Antibody Fv design against Spore-associated protein A

The target is Spore-associated protein A from Streptomyces, possibly a single domain of it.

Target sequence (residues named without a prefix): MLTAASLALATPASAAGGIVPYNGACGSGYSVIDYKNISLFGGSDSATVYLTYNGRKNCAVTIQFRTDYKVDMKAAIRVSGGAWDIDSGDYYHYAGPVYTLTNSAGQCVDWYGGFHGIYDGEDNSHCG

Starting Fv (heavy chain H: and light chain L:, each numbered sequentially): VH: EVQLVQSGAEVKKPGASVKVSCKASGYTFIFRNFHWVRQAPGQGLEWMGRIFMDKGKTNYAQKFQGRVTMTRDTSISTAYMELSRLRSDDTAVYYCAREFLQYWGQGTLVTVSS VL: QSVLTQPPSVSEAPRQRVTISCSGSSSISNGKGGHWYQQLPGKAPKLLIYYNGRKPAGVSDRFSGSKSGTSASLAISGLQSEDEADYYCAAQGNDNYTWVFGGGTKLTVL

Computed backbone of the complex, before any changes:
Amino acid sequence: MLTAASLALATPASAAGGIVPYNGACGSGYSVIDYKNISLFGGSDSATVYLTYNGRKNCAVTIQFRTDYKVDMKAAIRVSGGAWDIDSGDYYHYAGPVYTLTNSAGQCVDWYGGFHGIYDGEDNSHCG
Amino acid sequence: EVQLVQSGAEVKKPGASVKVSCKASGYTFIFRNFHWVRQAPGQGLEWMGRIFMDKGKTNYAQKFQGRVTMTRDTSISTAYMELSRLRSDDTAVYYCAREFLQYWGQGTLVTVSS
Amino acid sequence: QSVLTQPPSVSEAPRQRVTISCSGSSSISNGKGGHWYQQLPGKAPKLLIYYNGRKPAGVSDRFSGSKSGTSASLAISGLQSEDEADYYCAAQGNDNYTWVFGGGTKLTVL
């Protein structure tokens, strides 16, 4: 196995501030290409929204730090300017997966996660 | 920065309805959920319900089921709470709130008197 | 649905410590409760404590929270006159979206 230096950025493990590891919910062929931390009030209670890509489409999933009770969670994604795919509700583990509705290769995407009604994300990202 | 600005005080007669608005500033509104909480004079806080702003799904406290309607207009970043068949014991300050009830509007006094 | 019980009032001298209790919900023992709000006269409530002991950024270290069984406690040390307020505990119901508030405790700093 190659040295750890090339492994570090694909999937965050126990990153500072309570980054929650990716759980694979987007399915086979999708790889993590970005993420945002959504912390409750700047604390360690957090969720992580992941942006993934399979060479044709993007997928987002929002995963919370706890598994012992439901919390208000969201995942949302679109090709920029297009229609949203949104999963919103009370979940124990994660919201999503949600997918760009059309091929997003070479196009910008808008993607967001929500946790306790707090959200983070990005418009017009990953355009290549 | 989060600001929740509510409509002004209202005086109503018993049997009427009231509709209170709550306008949010800043962020993309569609991803926010709003809660409504009221407080009668000299009394405690009472949760009335919530609305999912993206699809308009609502959940109401059982006490208000059948009398309360929560709606939103995403084009103007505004949530609404309407309470019908008002009684004198509906006199209260009505608050909108969000983000784990951390951010609150300034409150709207609704007075129900004959 | 569950009732959160608080004493109607407490008082204590400046610079001392006071504890406000809140009991009656399994949500406290299950990690779904133990939230505390401060309401100054004429103001909207302000979140001080969530999940029994966690604090939003900017809340003074003088405020702390804890739990025992189905009871939560808010402790305020180094009491100051500006701490005079109503304090409410809160929890989620079993559905995880209903909010239940205690009846409130009026704190007087004598």

All structures and changes in binding described here are computed predictions, and none has been confirmed by measurement.

Round 1. The substitution is I to L at position H:30, in CDR-H1, where the isoleucine only grazes the target's I86. For predicted binding it is likely a wash, and the starting design remains the reference, the best design so far. The leucine brushes W84 instead, and its neighbor H:F31 picks up packing on K74. Trading one aliphatic side chain for its isomer probably matters little where the contact is so light.

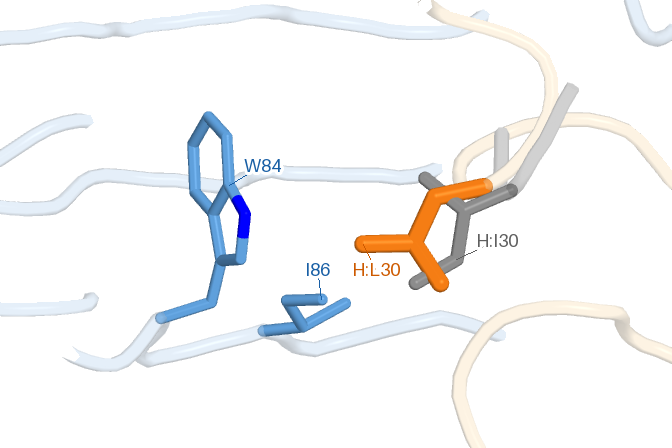
I to L at H:30 near the target's W84 and I86, with the old side chain in gray, the new one in orange and target residues in blue. Here and below, any dashes link polar atoms that lie close in one sampled model; some don't hold up in repeat predictions, and the text doesn't count them.

Round 2. Next is F to P at position H:100, in CDR-H3. The phenylalanine packs against the target's L40, F41 and H116, and forms a backbone-to-backbone hydrogen bond with H116. The variant's predicted engagement with the target intensifies greatly, and it becomes the reference. The proline itself makes only slight contact with G117, but the Fv shifts its pose. H:I30 now packs on I86, and H:K55 and H:K57 form salt bridges with D87 and D90, respectively. The packing of H:F31 on W84, the hydrogen bond from H:R32 to the G117 backbone and the salt bridge between H:D54 and K74 are lost. The benefit seems to be indirect: a small, rigid residue may let the surrounding loops settle better on the target than a bulky ring does.

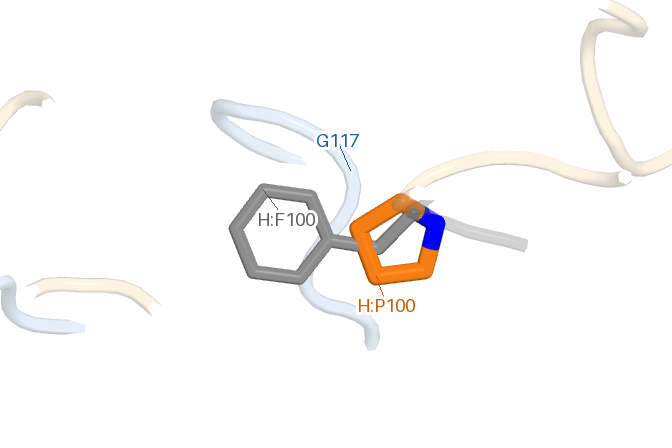
F to P at H:100 beside the target's G117, with the old binder laid onto the new pose.

Round 3. This round tests R to Y at position H:32, in CDR-H1, where the arginine lies against the target's Y119. The substitution is predicted to leave binding about as it is, and is not kept. The tyrosine also packs on Y119, while H:F31 regains contact with W84. An arginine's long side chain and an aromatic ring can both cover a tyrosine, which may be why they are interchangeable here.

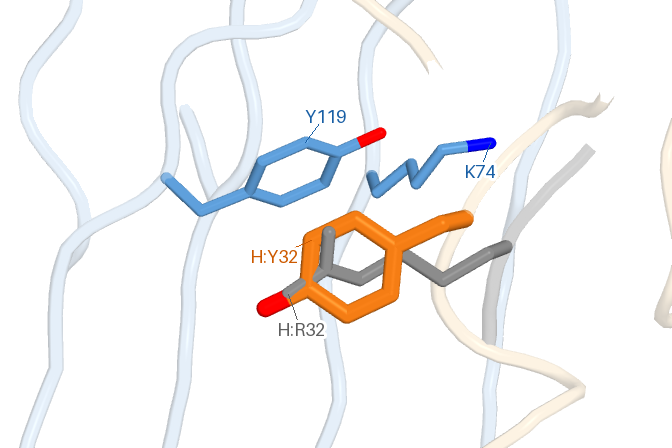
R to Y at H:32, with the target's K74 and Y119.

Round 4. The substitution is N to Y at position H:33, in CDR-H1. The asparagine hydrogen-bonds to D72 and K74, both on a strand of the target. Grafting tyrosine onto the reference sharply loosens its predicted grip, so the asparagine stays. The variant cannot be placed on the target reliably, and its contacts are therefore unknown. Asparagine's compact amide can both donate a hydrogen bond to an acid and accept one from a lysine, and a large ring plausibly cannot do that job in the same space.

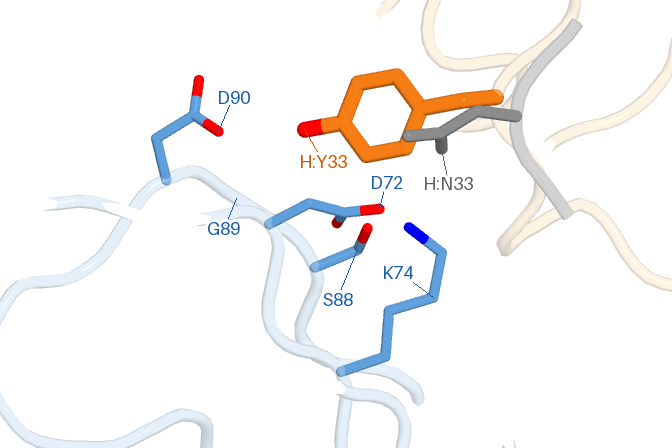
N to Y at H:33, with the variant laid onto the earlier design's pose near the target's D72, K74, S88, G89 and D90.

Round 5. The light chain takes Q to K at position L:92, in CDR-L3, where the glutamine has no consistent contact with the target. Here the computed call is that binding is up, and this variant becomes the reference. The lysine hydrogen-bonds to the target's H116. Elsewhere, L:N96 gains packing on V71 and L:K32 loses a salt bridge with D45. The longer side chain probably helps by reaching a partner that glutamine misses, and its positive charge may suit the neighborhood of the acidic D72.

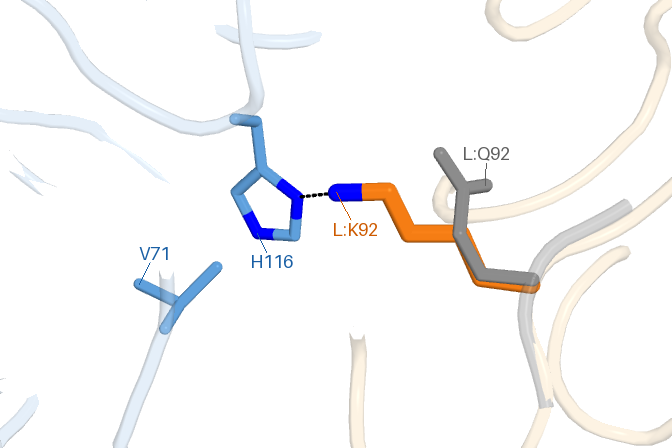
Q to K at L:92, with the target's V71 and H116.

Round 6. The same site is changed again, with K to G at position L:92 replacing the lysine that bonds to the target's H116. This is likely a large setback for binding, and the lysine is retained. Glycine makes no lasting contact, and L:N96 comes off V71. New salt bridges from H:R50 to D72 and from H:E99 to K74, along with packing of H:D54 on I86, do not make up the loss. The result supports the idea that the lysine's reach matters, and glycine's flexibility may also unsettle the loop.

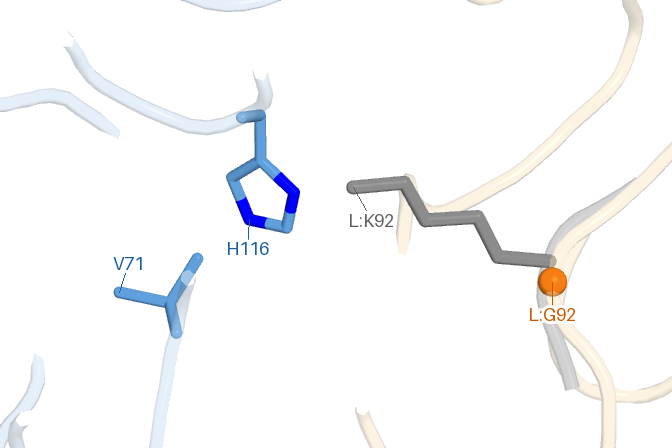
K to G at L:92, with the target's V71 and H116.

Round 7. The substitution is N to K at position L:94, also in CDR-L3, where the asparagine keeps no regular contact with the target. The variant's predicted engagement remains steady, and the reference is unchanged. The lysine finds no partner either. This suggests that the gain at L:92 depends on where the lysine sits, and that positive charge added elsewhere in the loop is not enough.

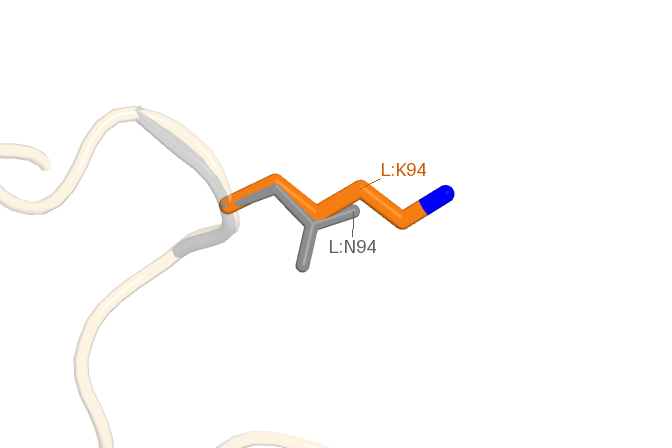
N to K at L:94, with no target residue close enough to be drawn.

Round 8. I to L at position H:30 is tried on the current reference, in which the isoleucine packs on the target's I86. The substitution leaves modelled binding much as it is and is not carried forward. Leucine packs on I86 too. Even with a fuller contact than in round 1, the site appears indifferent to where the aliphatic side chain branches.

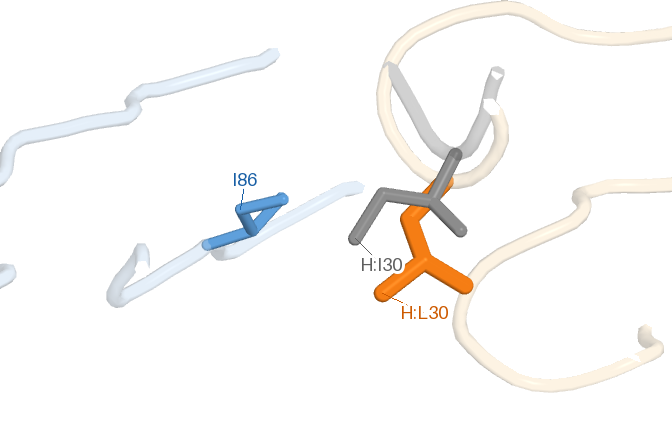
I to L at H:30, with the target's I86.

Round 9. This round makes P to W at position H:100, where the proline lightly touches the target's H116 and G117. Putting tryptophan into the reference is predicted to loosen its grip severely, so the proline stays. The tryptophan packs on both residues and hydrogen-bonds to the H116 backbone. However, L:K32 loses its packing on H116, and H:F31 stops packing on K74 and Y119, instead touching W84 and bonding to the Y119 backbone. H:D54 also gains contact with I86. Both aromatics tried at H:100 touch more of the target than proline does and fare far worse, which suggests that bulk here spoils the fit of other loops. The loss of proline's backbone restraint could also contribute.

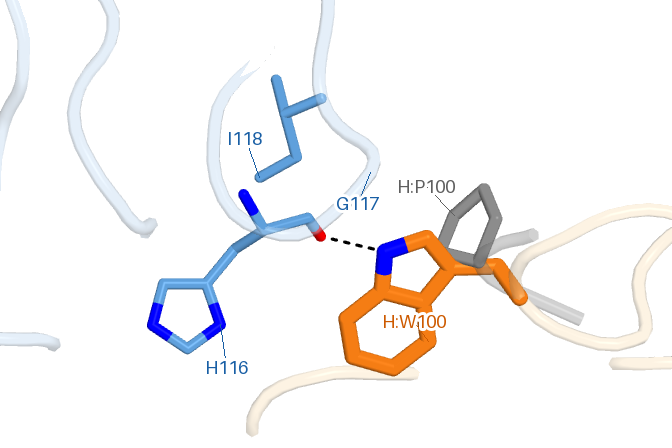
P to W at H:100, with the target's H116, G117 and I118.

Round 10. The substitution is N to S at position H:33, replacing the amide that hydrogen-bonds to the target's D72 and K74. The prediction is that binding is far down, and the variant is set aside. Serine only skims D72, without those hydrogen bonds, and H:F31 loses its packing on K74. Serine is polar but probably too short to span the charged pair. With both a larger and a smaller residue faring badly, the site seems to need asparagine's particular length and bonding pattern.

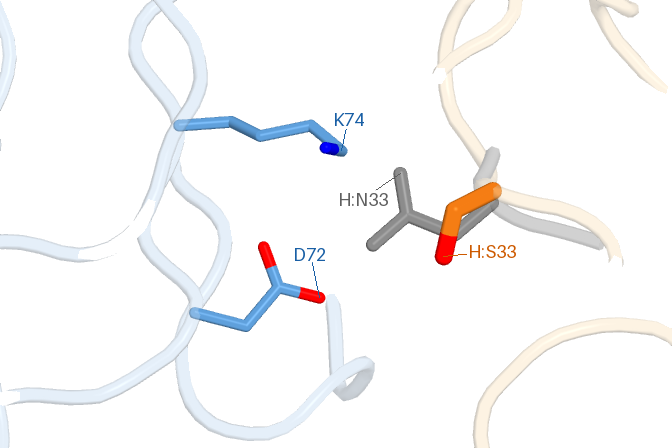
N to S at H:33, with the target's D72 and K74.

Round 11. R to Y at position H:32 is tested again, now with L:K92 present and the arginine still resting on the target's Y119. It likely makes no real difference to binding, and the arginine remains. Tyrosine takes over the same packing, so the two side chains again appear to do equivalent work.

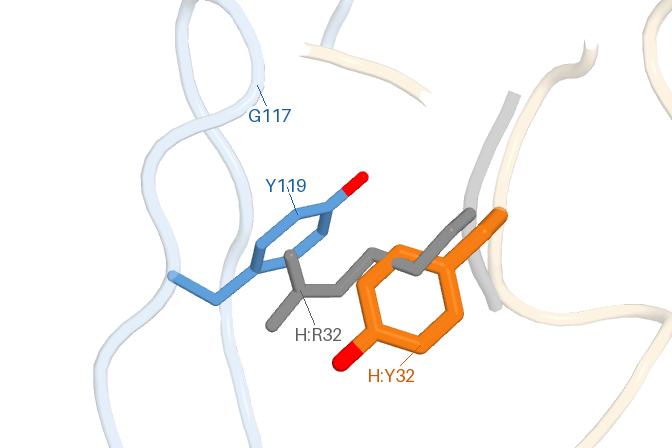
R to Y at H:32, with the target's G117 and Y119.

Round 12. The substitution is F to L at position H:31, in CDR-H1. The phenylalanine packs against the target's K74, A76, Y112 and Y119. The variant's engagement with the target likely intensifies, and it is adopted as the reference. Leucine packs on W84 and I86 instead, and its backbone hydrogen-bonds to Y119. H:D54 gains packing on I86, while L:N96 loses contact with V71. The smaller, more flexible side chain may fit the hydrophobic surface of W84 and I86 while letting the main chain approach Y119.

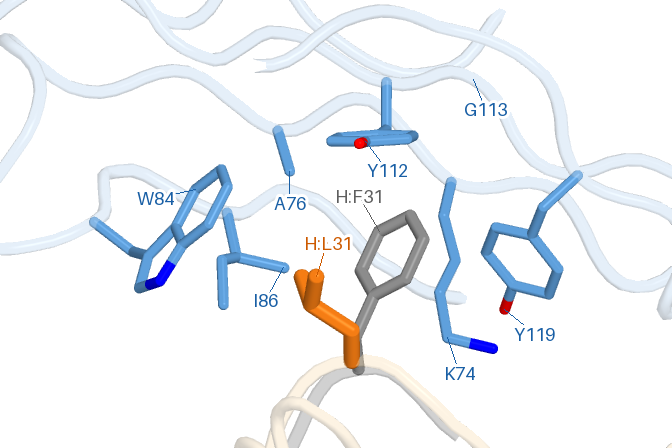
F to L at H:31, with the target's K74, A76, W84, I86, Y112, G113 and Y119.

Round 13. R to Y at position H:32 is now made next to H:L31. In this reference the arginine packs on the target's Y119 and also hydrogen-bonds to the G117 backbone. The substitution is expected to leave binding about level, and is not kept. Tyrosine preserves the packing but not the hydrogen bond. H:L31 trades I86 for Y112, H:N33 gains a backbone hydrogen bond to Y119, and L:N96 returns to V71. The bond to G117 thus seems either minor or offset by these adjustments.

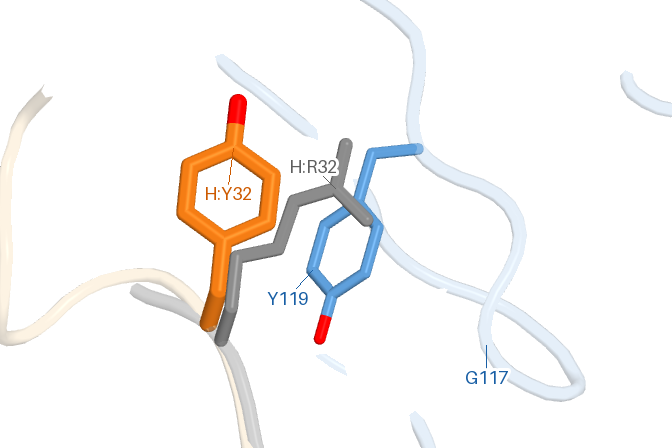
R to Y at H:32, with the target's G117 and Y119.

Round 14. The substitution is R to Y at position L:54, in CDR-L2. The arginine hydrogen-bonds to the backbone of the target's S39 and packs on I118. Grafting tyrosine onto the reference leaves its predicted grip essentially unchanged, and the arginine stays. The tyrosine maintains both interactions and adds packing on L40 and F41. The contacts do not explain why this extra hydrophobic coverage brings no gain.

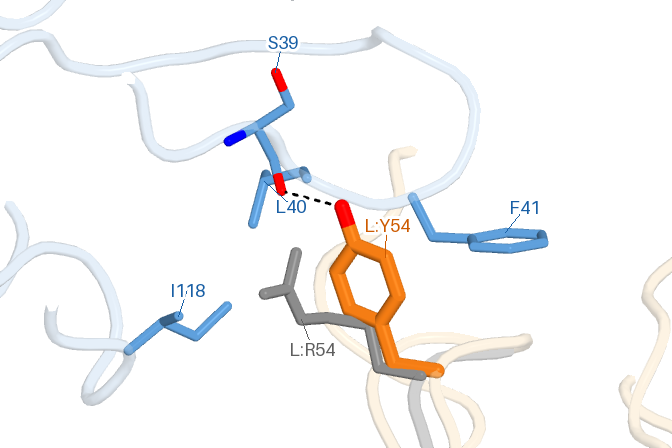
R to Y at L:54, with the target's S39, L40, F41 and I118.

Round 15. This round makes F to H at position H:52, in CDR-H2, where the phenylalanine lies across the target's D72, S88 and G89. The computed call is that binding is down, and the phenylalanine is retained. Histidine hydrogen-bonds to D72 but gives up the packing. Glycine leaves a flat patch on the strand, which a broad nonpolar ring probably covers better than a smaller polar one. The new hydrogen bond apparently does not compensate.

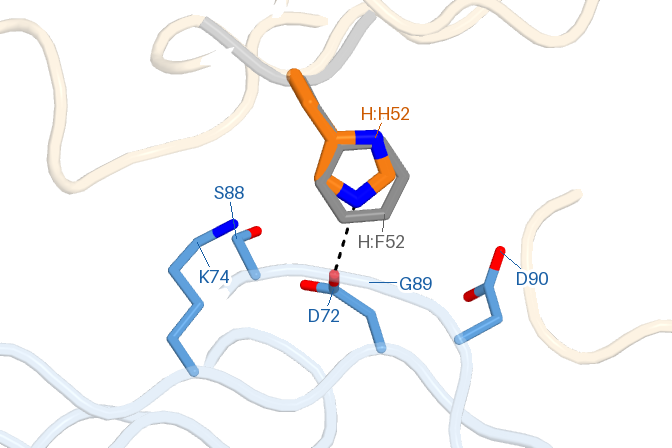
F to H at H:52, with the target's D72, K74, S88, G89 and D90.

The best design overall is the reference from round 12, carrying F to P at H:100, Q to K at L:92 and F to L at H:31. It is predicted to bind far better than the starting Fv, and its interface is modelled with confidence.

Final Fv: VH: EVQLVQSGAEVKKPGASVKVSCKASGYTFILRNFHWVRQAPGQGLEWMGRIFMDKGKTNYAQKFQGRVTMTRDTSISTAYMELSRLRSDDTAVYYCAREPLQYWGQGTLVTVSS VL: QSVLTQPPSVSEAPRQRVTISCSGSSSISNGKGGHWYQQLPGKAPKLLIYYNGRKPAGVSDRFSGSKSGTSASLAISGLQSEDEADYYCAAKGNDNYTWVFGGGTKLTVL

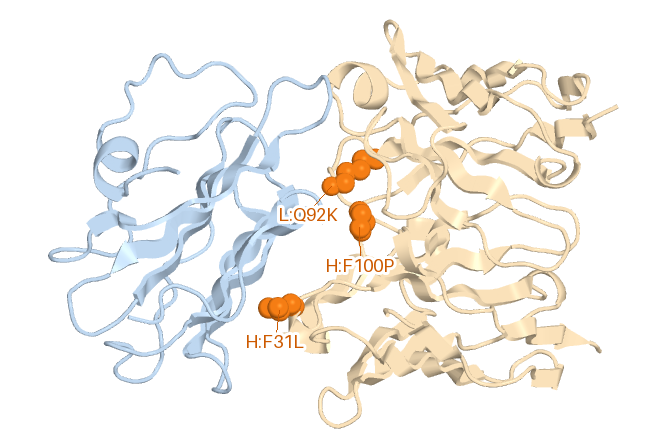
The whole final complex, with the target in pale blue, the binder in pale orange and the side chains that differ from the start as orange spheres.

The predictions favor a binder that meets the target's charged strand residues with well-placed polar side chains. In the final model, H:N33 hydrogen-bonds to K74, and L:K92 forms a salt bridge with D72 as well as bonding to H116. H:E99 pairs with K74, although it also sits near the like-charged D72, and H:R50 and H:K57 pair with D90. Those three binder positions remain untested.

The nonpolar contacts appear to depend on size and shape. The predictions prefer proline at H:100 against G117, leucine over phenylalanine at H:31 against W84 and I86, and phenylalanine over histidine at H:52 across S88 and G89. They accept isoleucine or leucine at H:30, arginine or tyrosine at H:32 and L:54, and asparagine or lysine at L:94. They argue against bulky aromatics at H:100, tyrosine or serine at H:33, and glycine at L:92. Added contact alone is a poor guide on this target, so a new side chain is best judged by how the whole Fv then sits.